The site on this target, a methyltransferase FkbM domain-containing protein from the Parcubacteria group, poses a mixed chemical problem. A helix presents small and nonpolar side chains, the adjoining loop and strand expose polar backbone, and charges of both signs lie around the edges. A binder, here a nanobody (VHH), has to meet all of these with one surface. Everything said here about binding, structures and outcomes alike, comes from computed predictions rather than measurement.

Target sequence: MLRNLNFEGHKITFEERDEVDRSVAAEIFKFREYRAAEPVIKSAKTIIDVGAHVGLFSLYCLALNPAVKVIALEPEPNNFARLTGTLALNSVTSVRATPLALAAKTGQARLLLAPDSHNHHLVPKDDPGEGISVKTASLSGLRKQEKLGPIDLIKMDIEGGEYEVVASWTPTDFASVKNIILEYHDTVKNGRKILEKIFRENGFGVQTFPNKFCRRLGFIWANNKRK

Starting nanobody: QVKLQESGGGLVQPGGSLRLSCASSVPISSFVLIGWYRQAPGKQRELVAGIINGIRKIYADSVKGRFTISRDDAKNTVFLQMNSLTTEDTAVYYCNAFTLRRGRIIAYWGQGTQVTVSS

Modelled complex:
């Protein structure tokens, strides 16, 4: 089903295939779950959309700032096809879509396929679940590959992979990023407090926005205090 | 490098039918999106119908059930069958396609073909 909505004076068009697509669109455009990042988005030069899925966050950024450069990472081939289709439906030529997962290491990893396409996540090579091989990049690898200077915002929603990714960052990696908005997915092993501690130890101010209905989910807003 | 050529427009009475064709210089499977936009006098260009990633057919609400998009891969051609036409369908119809090159979407447009629905 082809859906249209108006956001900040812009018409946004996307394909709604199921209830999840409707819910994600509402979360971004109606409920504005990324609202904490909006002042940064409006003035950003470079944004990385990690876990871009079907591209709605990237469109949200462009509606707020038509001049922003967005690099959208989506490793899963079907989601990547949807991402590029969404960009085409909106005649967006300024986003660089990359079939790549942000990870601790540059290389290859196995992506476990979930029934809900939002819930795909990286797993160890020997995991028995159904999965595919995908290309990965570390943050430093991505910065080199894309020849990036300072990154104004990273949006990260990678279904539990965020802990290992952030824990892998070097001091140079942290210094290259001004702001991060991250959806955390707490598990028995990994909690949001681990992420908060890592960010604070690396010079970031941290605000946390727990989900009202699920305490294991929420957002971290981290801003680099270093100048 | 990508060229799109429309044909099949013309004058038709309300309730009538027309079939538009868009011949592509490259295979249809190479497009992220290929389809039809239209622009009526004094209005903005709007998407009418398209084929996303060679598989999924999409339609604007205003034409759903009346228009059908299809393809002939051997001829690298996309068709728009337009049935039950009304005066609201009067517009220049453009073939439009998008490719992906180095992570970016690139747009191509045909020259347009006039469709006029009048009693």
């Amino acid at each position: 089903m082809l859906r249209n909505l108006n956001f900040e004076g812009h018409k946004i068009t996307f394909e709604e295939r199921d209830e999840v697509d409707r819910s994600v669109a509402a979360e971004i455009f109606k409920f504005r779950e990324y609202r904490a990042a909006e002042p940064v988005i409006k003035s950003a030069k470079t944004i990385i959309d990690v876990g871009a899925h079907v591209g709605l966050f990237s469109l949200y950024c462009l509606a707020l700032n038509p001049a922003v450069k967005v690099i959208a990472l989506e490793p899963e081939p079907n989601n990547f096809a949807r991402l590029t289709g969404t960009l085409a439906l909106n005649s967006v030529t300024s986003v660089r879509a990359t079939p790549l997962a942000l990870a601790a290491k540059t290389g290859q990893a196995r992506l476990l396929l979930a029934p809900d396409s939002h819930n795909h996540h990286l797993v160890p090579k020997d995991d028995p679940g159904e999965g595919i091989s995908v290309k990965t990049a570390s943050l430093s690898g991505l910065r080199k590959q894309e020849k990036l200077g300072p990154i104004d915002l990273i949006k990260m929603d990678i279904e539990g992979g965020e802990y290992e990714v952030v824990a892998s960052w070097t001091p140079t990696d942290f210094a290259s990023v001004k702001n991060i908005i991250l959806e955390y997915h707490d598990t028995v092993k990994n909690g949001r407090k681990i992420l908060e501690k890592i960010f604070r130890e690396n010079g970031f101010g941290v605000q946390t926005f727990p989900n009202k209905f699920c305490r294991r989910l929420g957002f971290i807003w981290a801003n680099n205090k270093r100048k | 490098q990508v060229k799109l050529q429309e044909s099949g427009g013309g004058l038709v009475q309300p309730g009538g039918s027309l079939r538009l064709s868009c011949a592509s210089s490259v295979p249809i499977s190479s497009f992220v999106l290929i389809g039809w936009y239209r622009q009526a006098p004094g209005k903005q260009r709007e998407l009418v119908a398209g084929i996303i990633n060679g598989i999924r057919k999409i339609y604007a609400d205003s034409v759903k059930g009346r228009f059908t998009i299809s393809r002939d891969d051997a001829k690298n051609t996309v068709f728009l069958q337009m049935n039950s036409l009304t005066t609201e369908d009067t517009a220049v119809y453009y073939c439009n396609a998008f490719t992906l090159r180095r992570g970016r979407i690139i747009a191509y447009w045909g020259q347009g073909t006039q469709v006029t629905v009048s009693s």

Residues are numbered sequentially along each chain, not by an antibody scheme. At the start, the binder's three variable loops, CDR1, CDR2 and CDR3, all meet the target helix between Phe80 and Leu89. CDR2 also reaches target Glu15 and Arg17, while CDR3 runs beside target Ser94 to Ala97. Each candidate is made from, and compared with, the best design so far, called the parent.

## Candidate 1: Val32Tyr

Changing valine 32 to tyrosine in CDR1 gives a candidate that scores far below the parent. The valine rests against Thr84 on the target helix, whereas with tyrosine the binder cannot be placed reliably. The ring may be too large for this spot, though there are no trustworthy contacts to confirm it. Valine stays.

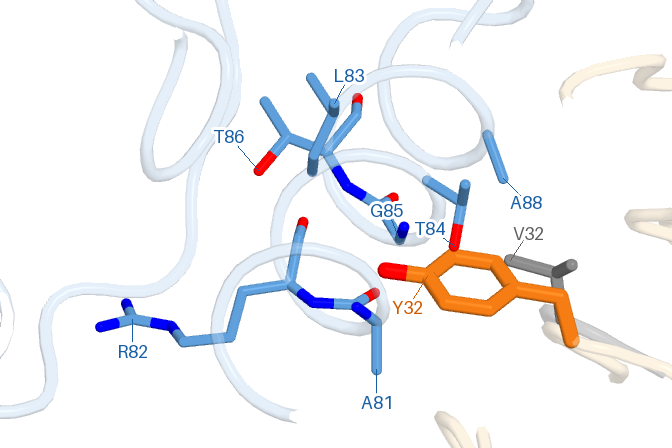
Valine 32 to tyrosine, laid onto the parent's pose near target Thr84, Gly85 and Ala88, with the old side chain gray, the new one orange and target residues blue. Here and below, any dashes link polar atoms that lie close in one sampled model; the discussion ignores those that don't recur across predictions.

## Candidate 2: Leu100Tyr

In CDR3, leucine 100 to tyrosine has a positive predicted effect. Leucine lies against target Phe80 and Thr84. Tyrosine keeps both contacts, extends to target Ala97 and forms a hydrogen bond with its backbone. The gain probably comes from a ring that still covers the helix while carrying a hydroxyl out to the strand. This candidate becomes the parent.

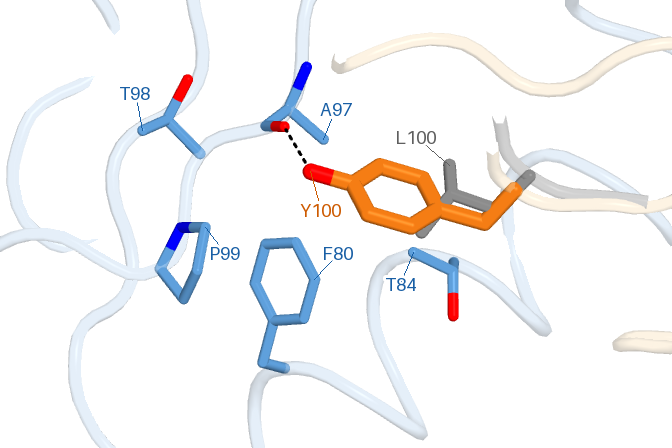
Leucine 100 to tyrosine, with target Phe80, Thr84 and Ala97.

## Candidate 3: Arg56Tyr

With arginine 56 changed to tyrosine in CDR2, the design scores below the parent. Arginine touches target Glu15 and Arg17, forming a salt bridge with the first while sitting near the like charge of the second. Tyrosine contacts and hydrogen-bonds to Arg17 but leaves Glu15. The salt bridge appears to be worth more than the new bond and the relief from repulsion, and arginine is retained.

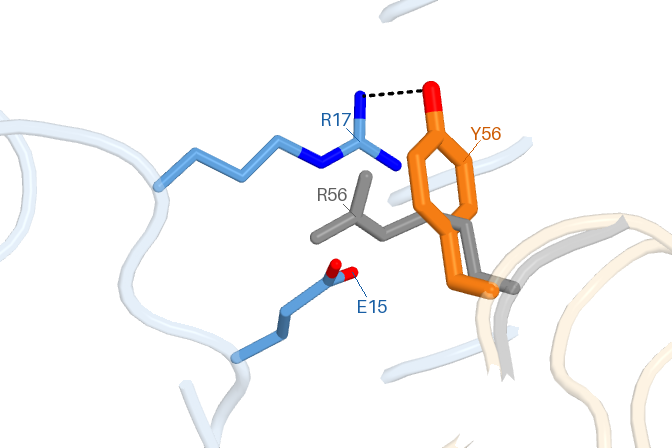
Arginine 56 to tyrosine, beside target Glu15 and Arg17.

## Candidate 4: Val32Ser

The predicted effect of valine 32 to serine, in CDR1, is negative. Serine still touches target Thr84 and adds a hydrogen bond to it. Elsewhere, binder Asn53 settles against target Ala81, and binder Ile58 against target Leu2. These added contacts do not explain the decline. One possibility is that valine's methyl groups suit this spot better than a hydroxyl, which is costly to take out of water. The change is dropped.

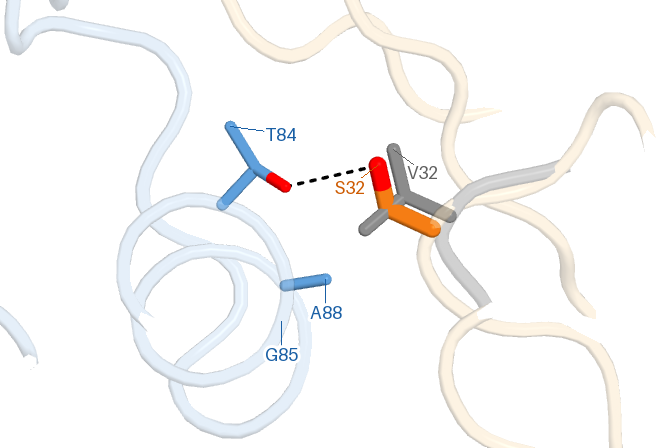
Valine 32 to serine, with target Thr84, Gly85 and Ala88.

## Candidate 5: Gly103Ile

Glycine 103 to isoleucine, in CDR3, scores far below the parent. The glycine makes a main-chain hydrogen bond with the backbone of target Ala97, and the variant yields no dependable binding arrangement. Glycine allows close approaches and backbone angles that a branched residue resists, so isoleucine plausibly disturbs the pairing of loop and strand. The parent keeps glycine.

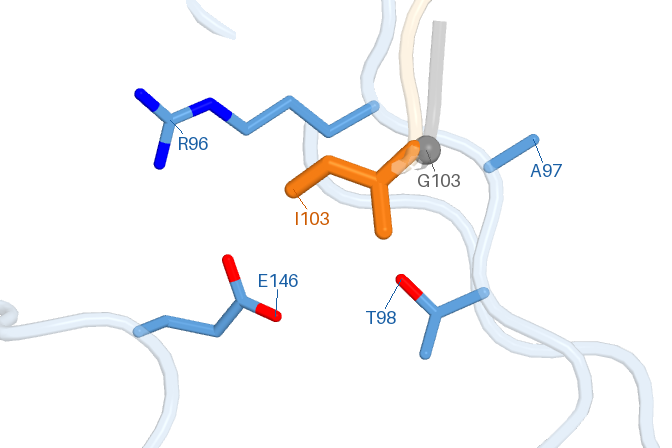
Glycine 103 to isoleucine, near target Arg96, Ala97 and Thr98.

## Candidate 6: Arg56Glu

Reversing a CDR2 charge, arginine 56 to glutamate, has a strongly negative predicted effect. Glutamate forms a salt bridge with target Arg17 but now faces the like charge of target Glu15, and arginine's close packing against both is gone. Binder Ile58 gains contact with target Leu89, while binder Ile105 loses target Ala88. The two salt bridges do not seem interchangeable: as with tyrosine, giving up Glu15 accompanies a decline. Arginine remains.

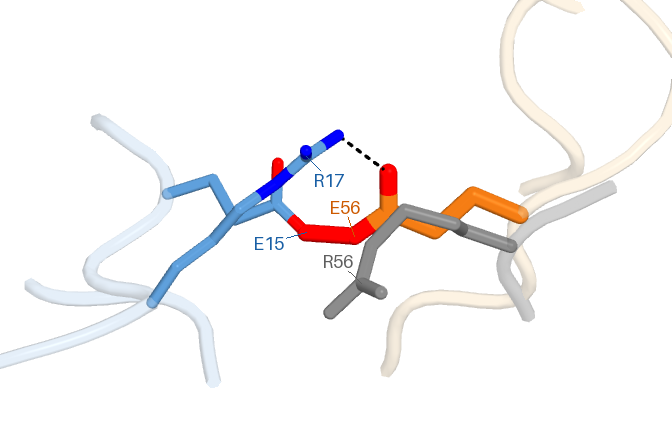
Arginine 56 to glutamate, with target Glu15 and Arg17.

## Candidate 7: Leu33Ala

The candidate carrying leucine 33 to alanine in CDR1 scores far below the parent. Leucine covers target Ala88 and Leu89, and without it the modelled complex is uncertain. A lone methyl group probably cannot reach across this nonpolar end of the helix. Leucine is kept.

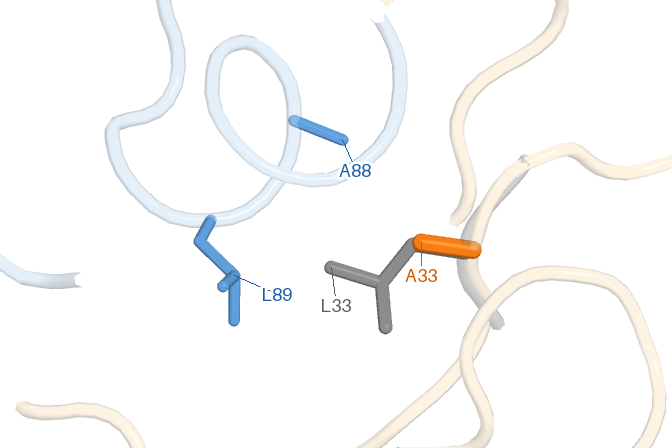
Leucine 33 to alanine, beside target Ala88 and Leu89.

## Candidate 8: Phe98His

For phenylalanine 98 to histidine in CDR3, the predicted effect is negative. Phenylalanine sits against target Ala88 and Ser91. Histidine holds on to Ala88 and hydrogen-bonds to its backbone, but loses Ser91. The smaller, more polar ring seems to give up more in surface coverage than the bond returns, and the parent stands.

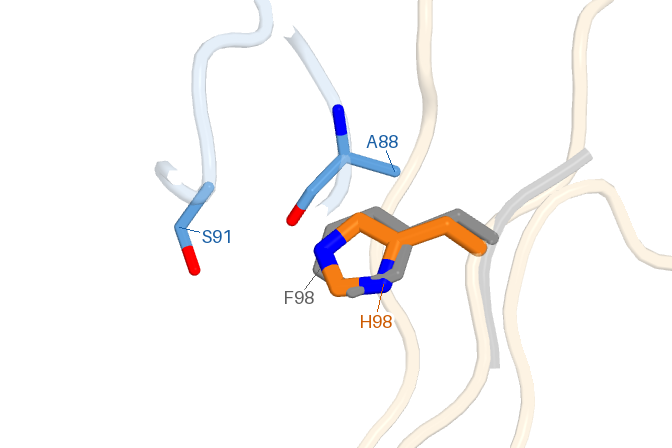
Phenylalanine 98 to histidine, with target Ala88 and Ser91.

## Candidate 9: Phe98Met

At the same position, phenylalanine 98 to methionine scores about level with the parent. Methionine reaches both target Ala88 and Ser91, although binder Leu33 loses its packing with target Leu89, and binder Arg56 with target Arg17. Read alongside histidine, this suggests that nonpolar bulk and reach matter more here than an aromatic ring. With no clear gain, phenylalanine stays.

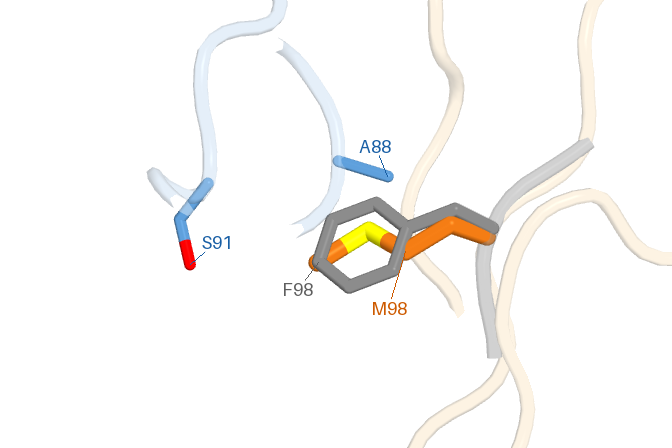
Phenylalanine 98 to methionine, with target Ala88 and Ser91.

## Candidate 10: Arg104Tyr

Changing arginine 104 to tyrosine in CDR3 gives a candidate that scores above the parent. Arginine hydrogen-bonds to the backbone of target Ser94, but it also lies against target Arg96, bringing positive charges together. Tyrosine gives up that bond and lies along Ser94, Val95 and Arg96. Less repulsion and broader packing may both contribute. This candidate, carrying Tyr100 and Tyr104, becomes the parent.

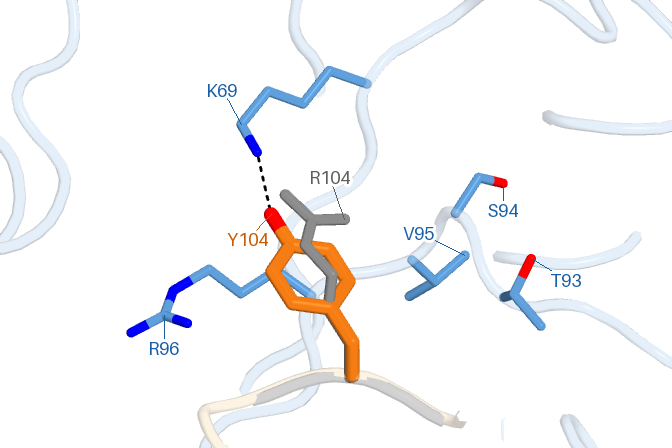
Arginine 104 to tyrosine, with target Lys69, Ser94, Val95 and Arg96.

## Candidate 11: Val32Tyr

Valine 32 to tyrosine in CDR1, now made on the new parent, has a strongly negative predicted effect. This time the binder can be placed, and tyrosine touches target Thr84 just as valine does, so the contacts do not account for the drop. Together with the serine result, it points to a spot suited to a compact nonpolar side chain. Valine is retained.

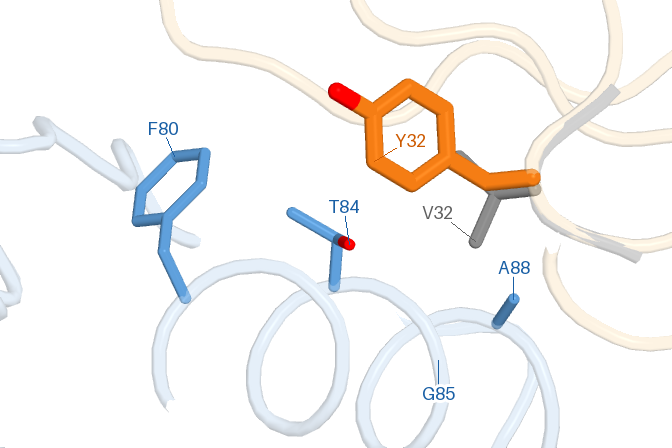
Valine 32 to tyrosine, near target Phe80, Thr84, Gly85 and Ala88.

## Candidate 12: Ile52Glu

In CDR2, isoleucine 52 to glutamate scores far below the parent. Isoleucine makes a hydrophobic contact with target Leu89, while the variant has no reliably predicted position on the target. A likely cause is the cost of pressing a charged carboxylate against a nonpolar surface. The change is discarded.

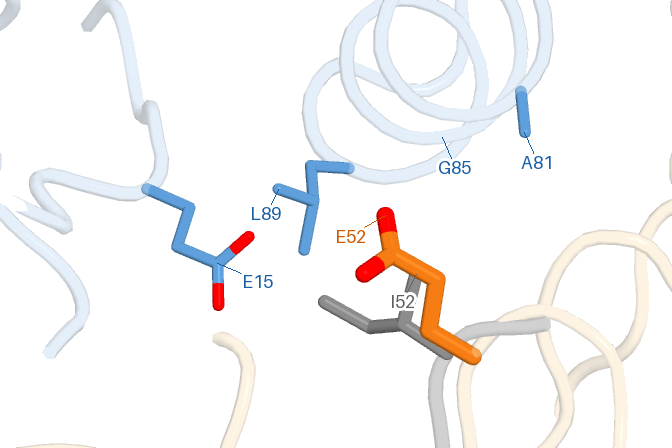
Isoleucine 52 to glutamate, with target Glu15, Gly85 and Leu89.

## Candidate 13: Ile106Gln

The predicted effect of isoleucine 106 to glutamine, in CDR3, is about neutral. Either side chain only grazes target Thr93, so there is apparently little interaction to lose or gain by making this position polar. Isoleucine stays.

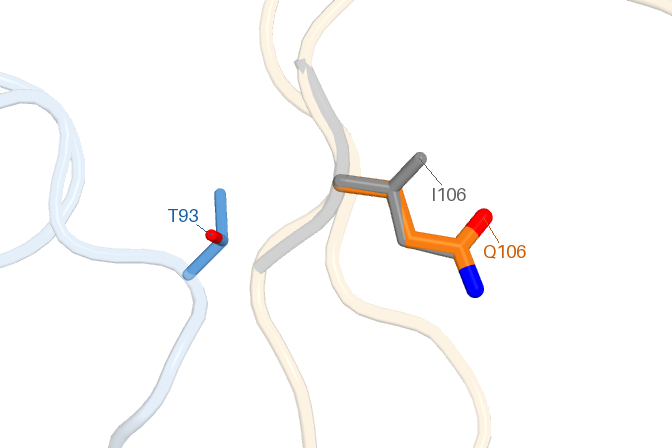
Isoleucine 106 to glutamine, near target Thr93.

## Candidate 14: Tyr104Glu

With tyrosine 104 changed to glutamate in CDR3, the design scores below the parent. Tyrosine's packing along target Ser94, Val95 and Arg96 shrinks to a faint touch on Arg96, and binder Ile105 loses contact with target Ala88. An acid might be expected to pair with Arg96, but no salt bridge appears. This suggests that tyrosine's value lies at least partly in the surface it covers, beyond removing a positive charge. Tyrosine is kept.

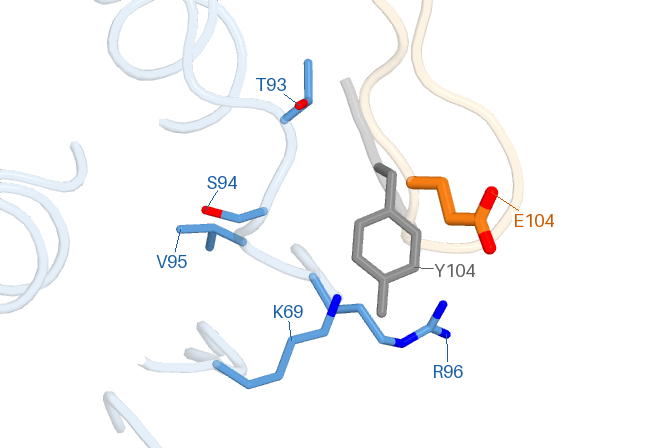
Tyrosine 104 to glutamate, with target Lys69, Ser94, Val95 and Arg96.

## Candidate 15: Ala107Gln

Alanine 107 to glutamine, in CDR3, scores roughly the same as the parent. Alanine just brushes target Thr93, and glutamine makes only marginal contact with Ser91 and Thr93. The position probably lies at the rim, where a longer side chain adds little. The parent is unchanged.

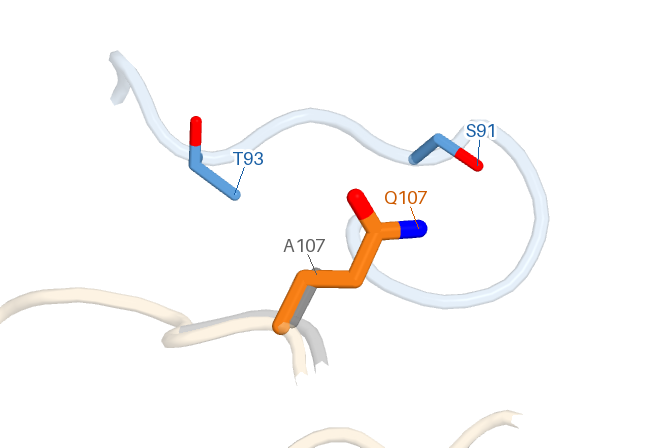
Alanine 107 to glutamine, near target Ser91 and Thr93.

## The resulting design

The best design overall is candidate 10, which combines leucine 100 to tyrosine with arginine 104 to tyrosine. It scores far above the starting nanobody, and its interface is predicted with confidence.

Final sequence: QVKLQESGGGLVQPGGSLRLSCASSVPISSFVLIGWYRQAPGKQRELVAGIINGIRKIYADSVKGRFTISRDDAKNTVFLQMNSLTTEDTAVYYCNAFTYRRGYIIAYWGQGTQVTVSS

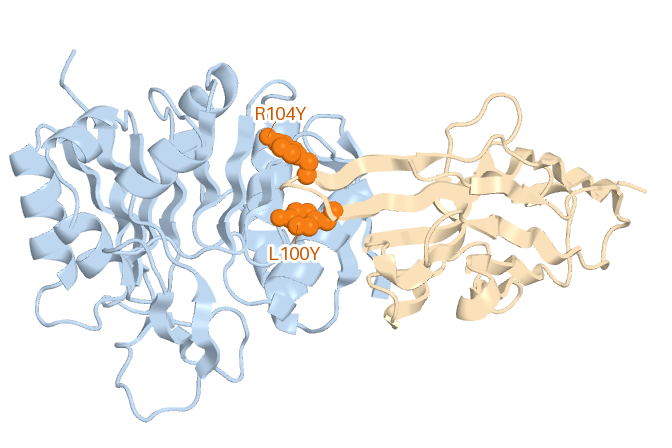
The whole final complex, with the target pale blue, the binder pale orange and the changed side chains, Tyr100 and Tyr104, as orange spheres.

## What this target wants

The predictions favor nonpolar cover over the target helix. Binder position 32 suits a compact side chain such as valine against target Thr84, while binder Leu33 and Ile52 supply larger aliphatic groups around target Ala88 and Leu89. Position 98 accepts phenylalanine or methionine. Binder Ile105 also lies on the helix, and binder Asn53 hydrogen-bonds to the backbone of target Ala81, though neither is varied here.

Along the target's loop and strand, the predictions favor tyrosines at binder positions 100 and 104, the first reaching the backbone of target Ala97 and the second covering target Ser94 to Arg96. Between them, binder Gly103 keeps the main chains paired. At the charged edge, arginine is preferred at binder position 56, opposite target Glu15. Binder positions 106 and 107 tolerate glutamine without benefit.

The predictions disfavor a large ring or a small polar group at binder position 32, truncation at 33, an acid at 52, 56 or 104, and a branched side chain at 103. They also argue against trading a salt bridge or nonpolar cover for a hydrogen bond, as with tyrosine at 56 or histidine at 98.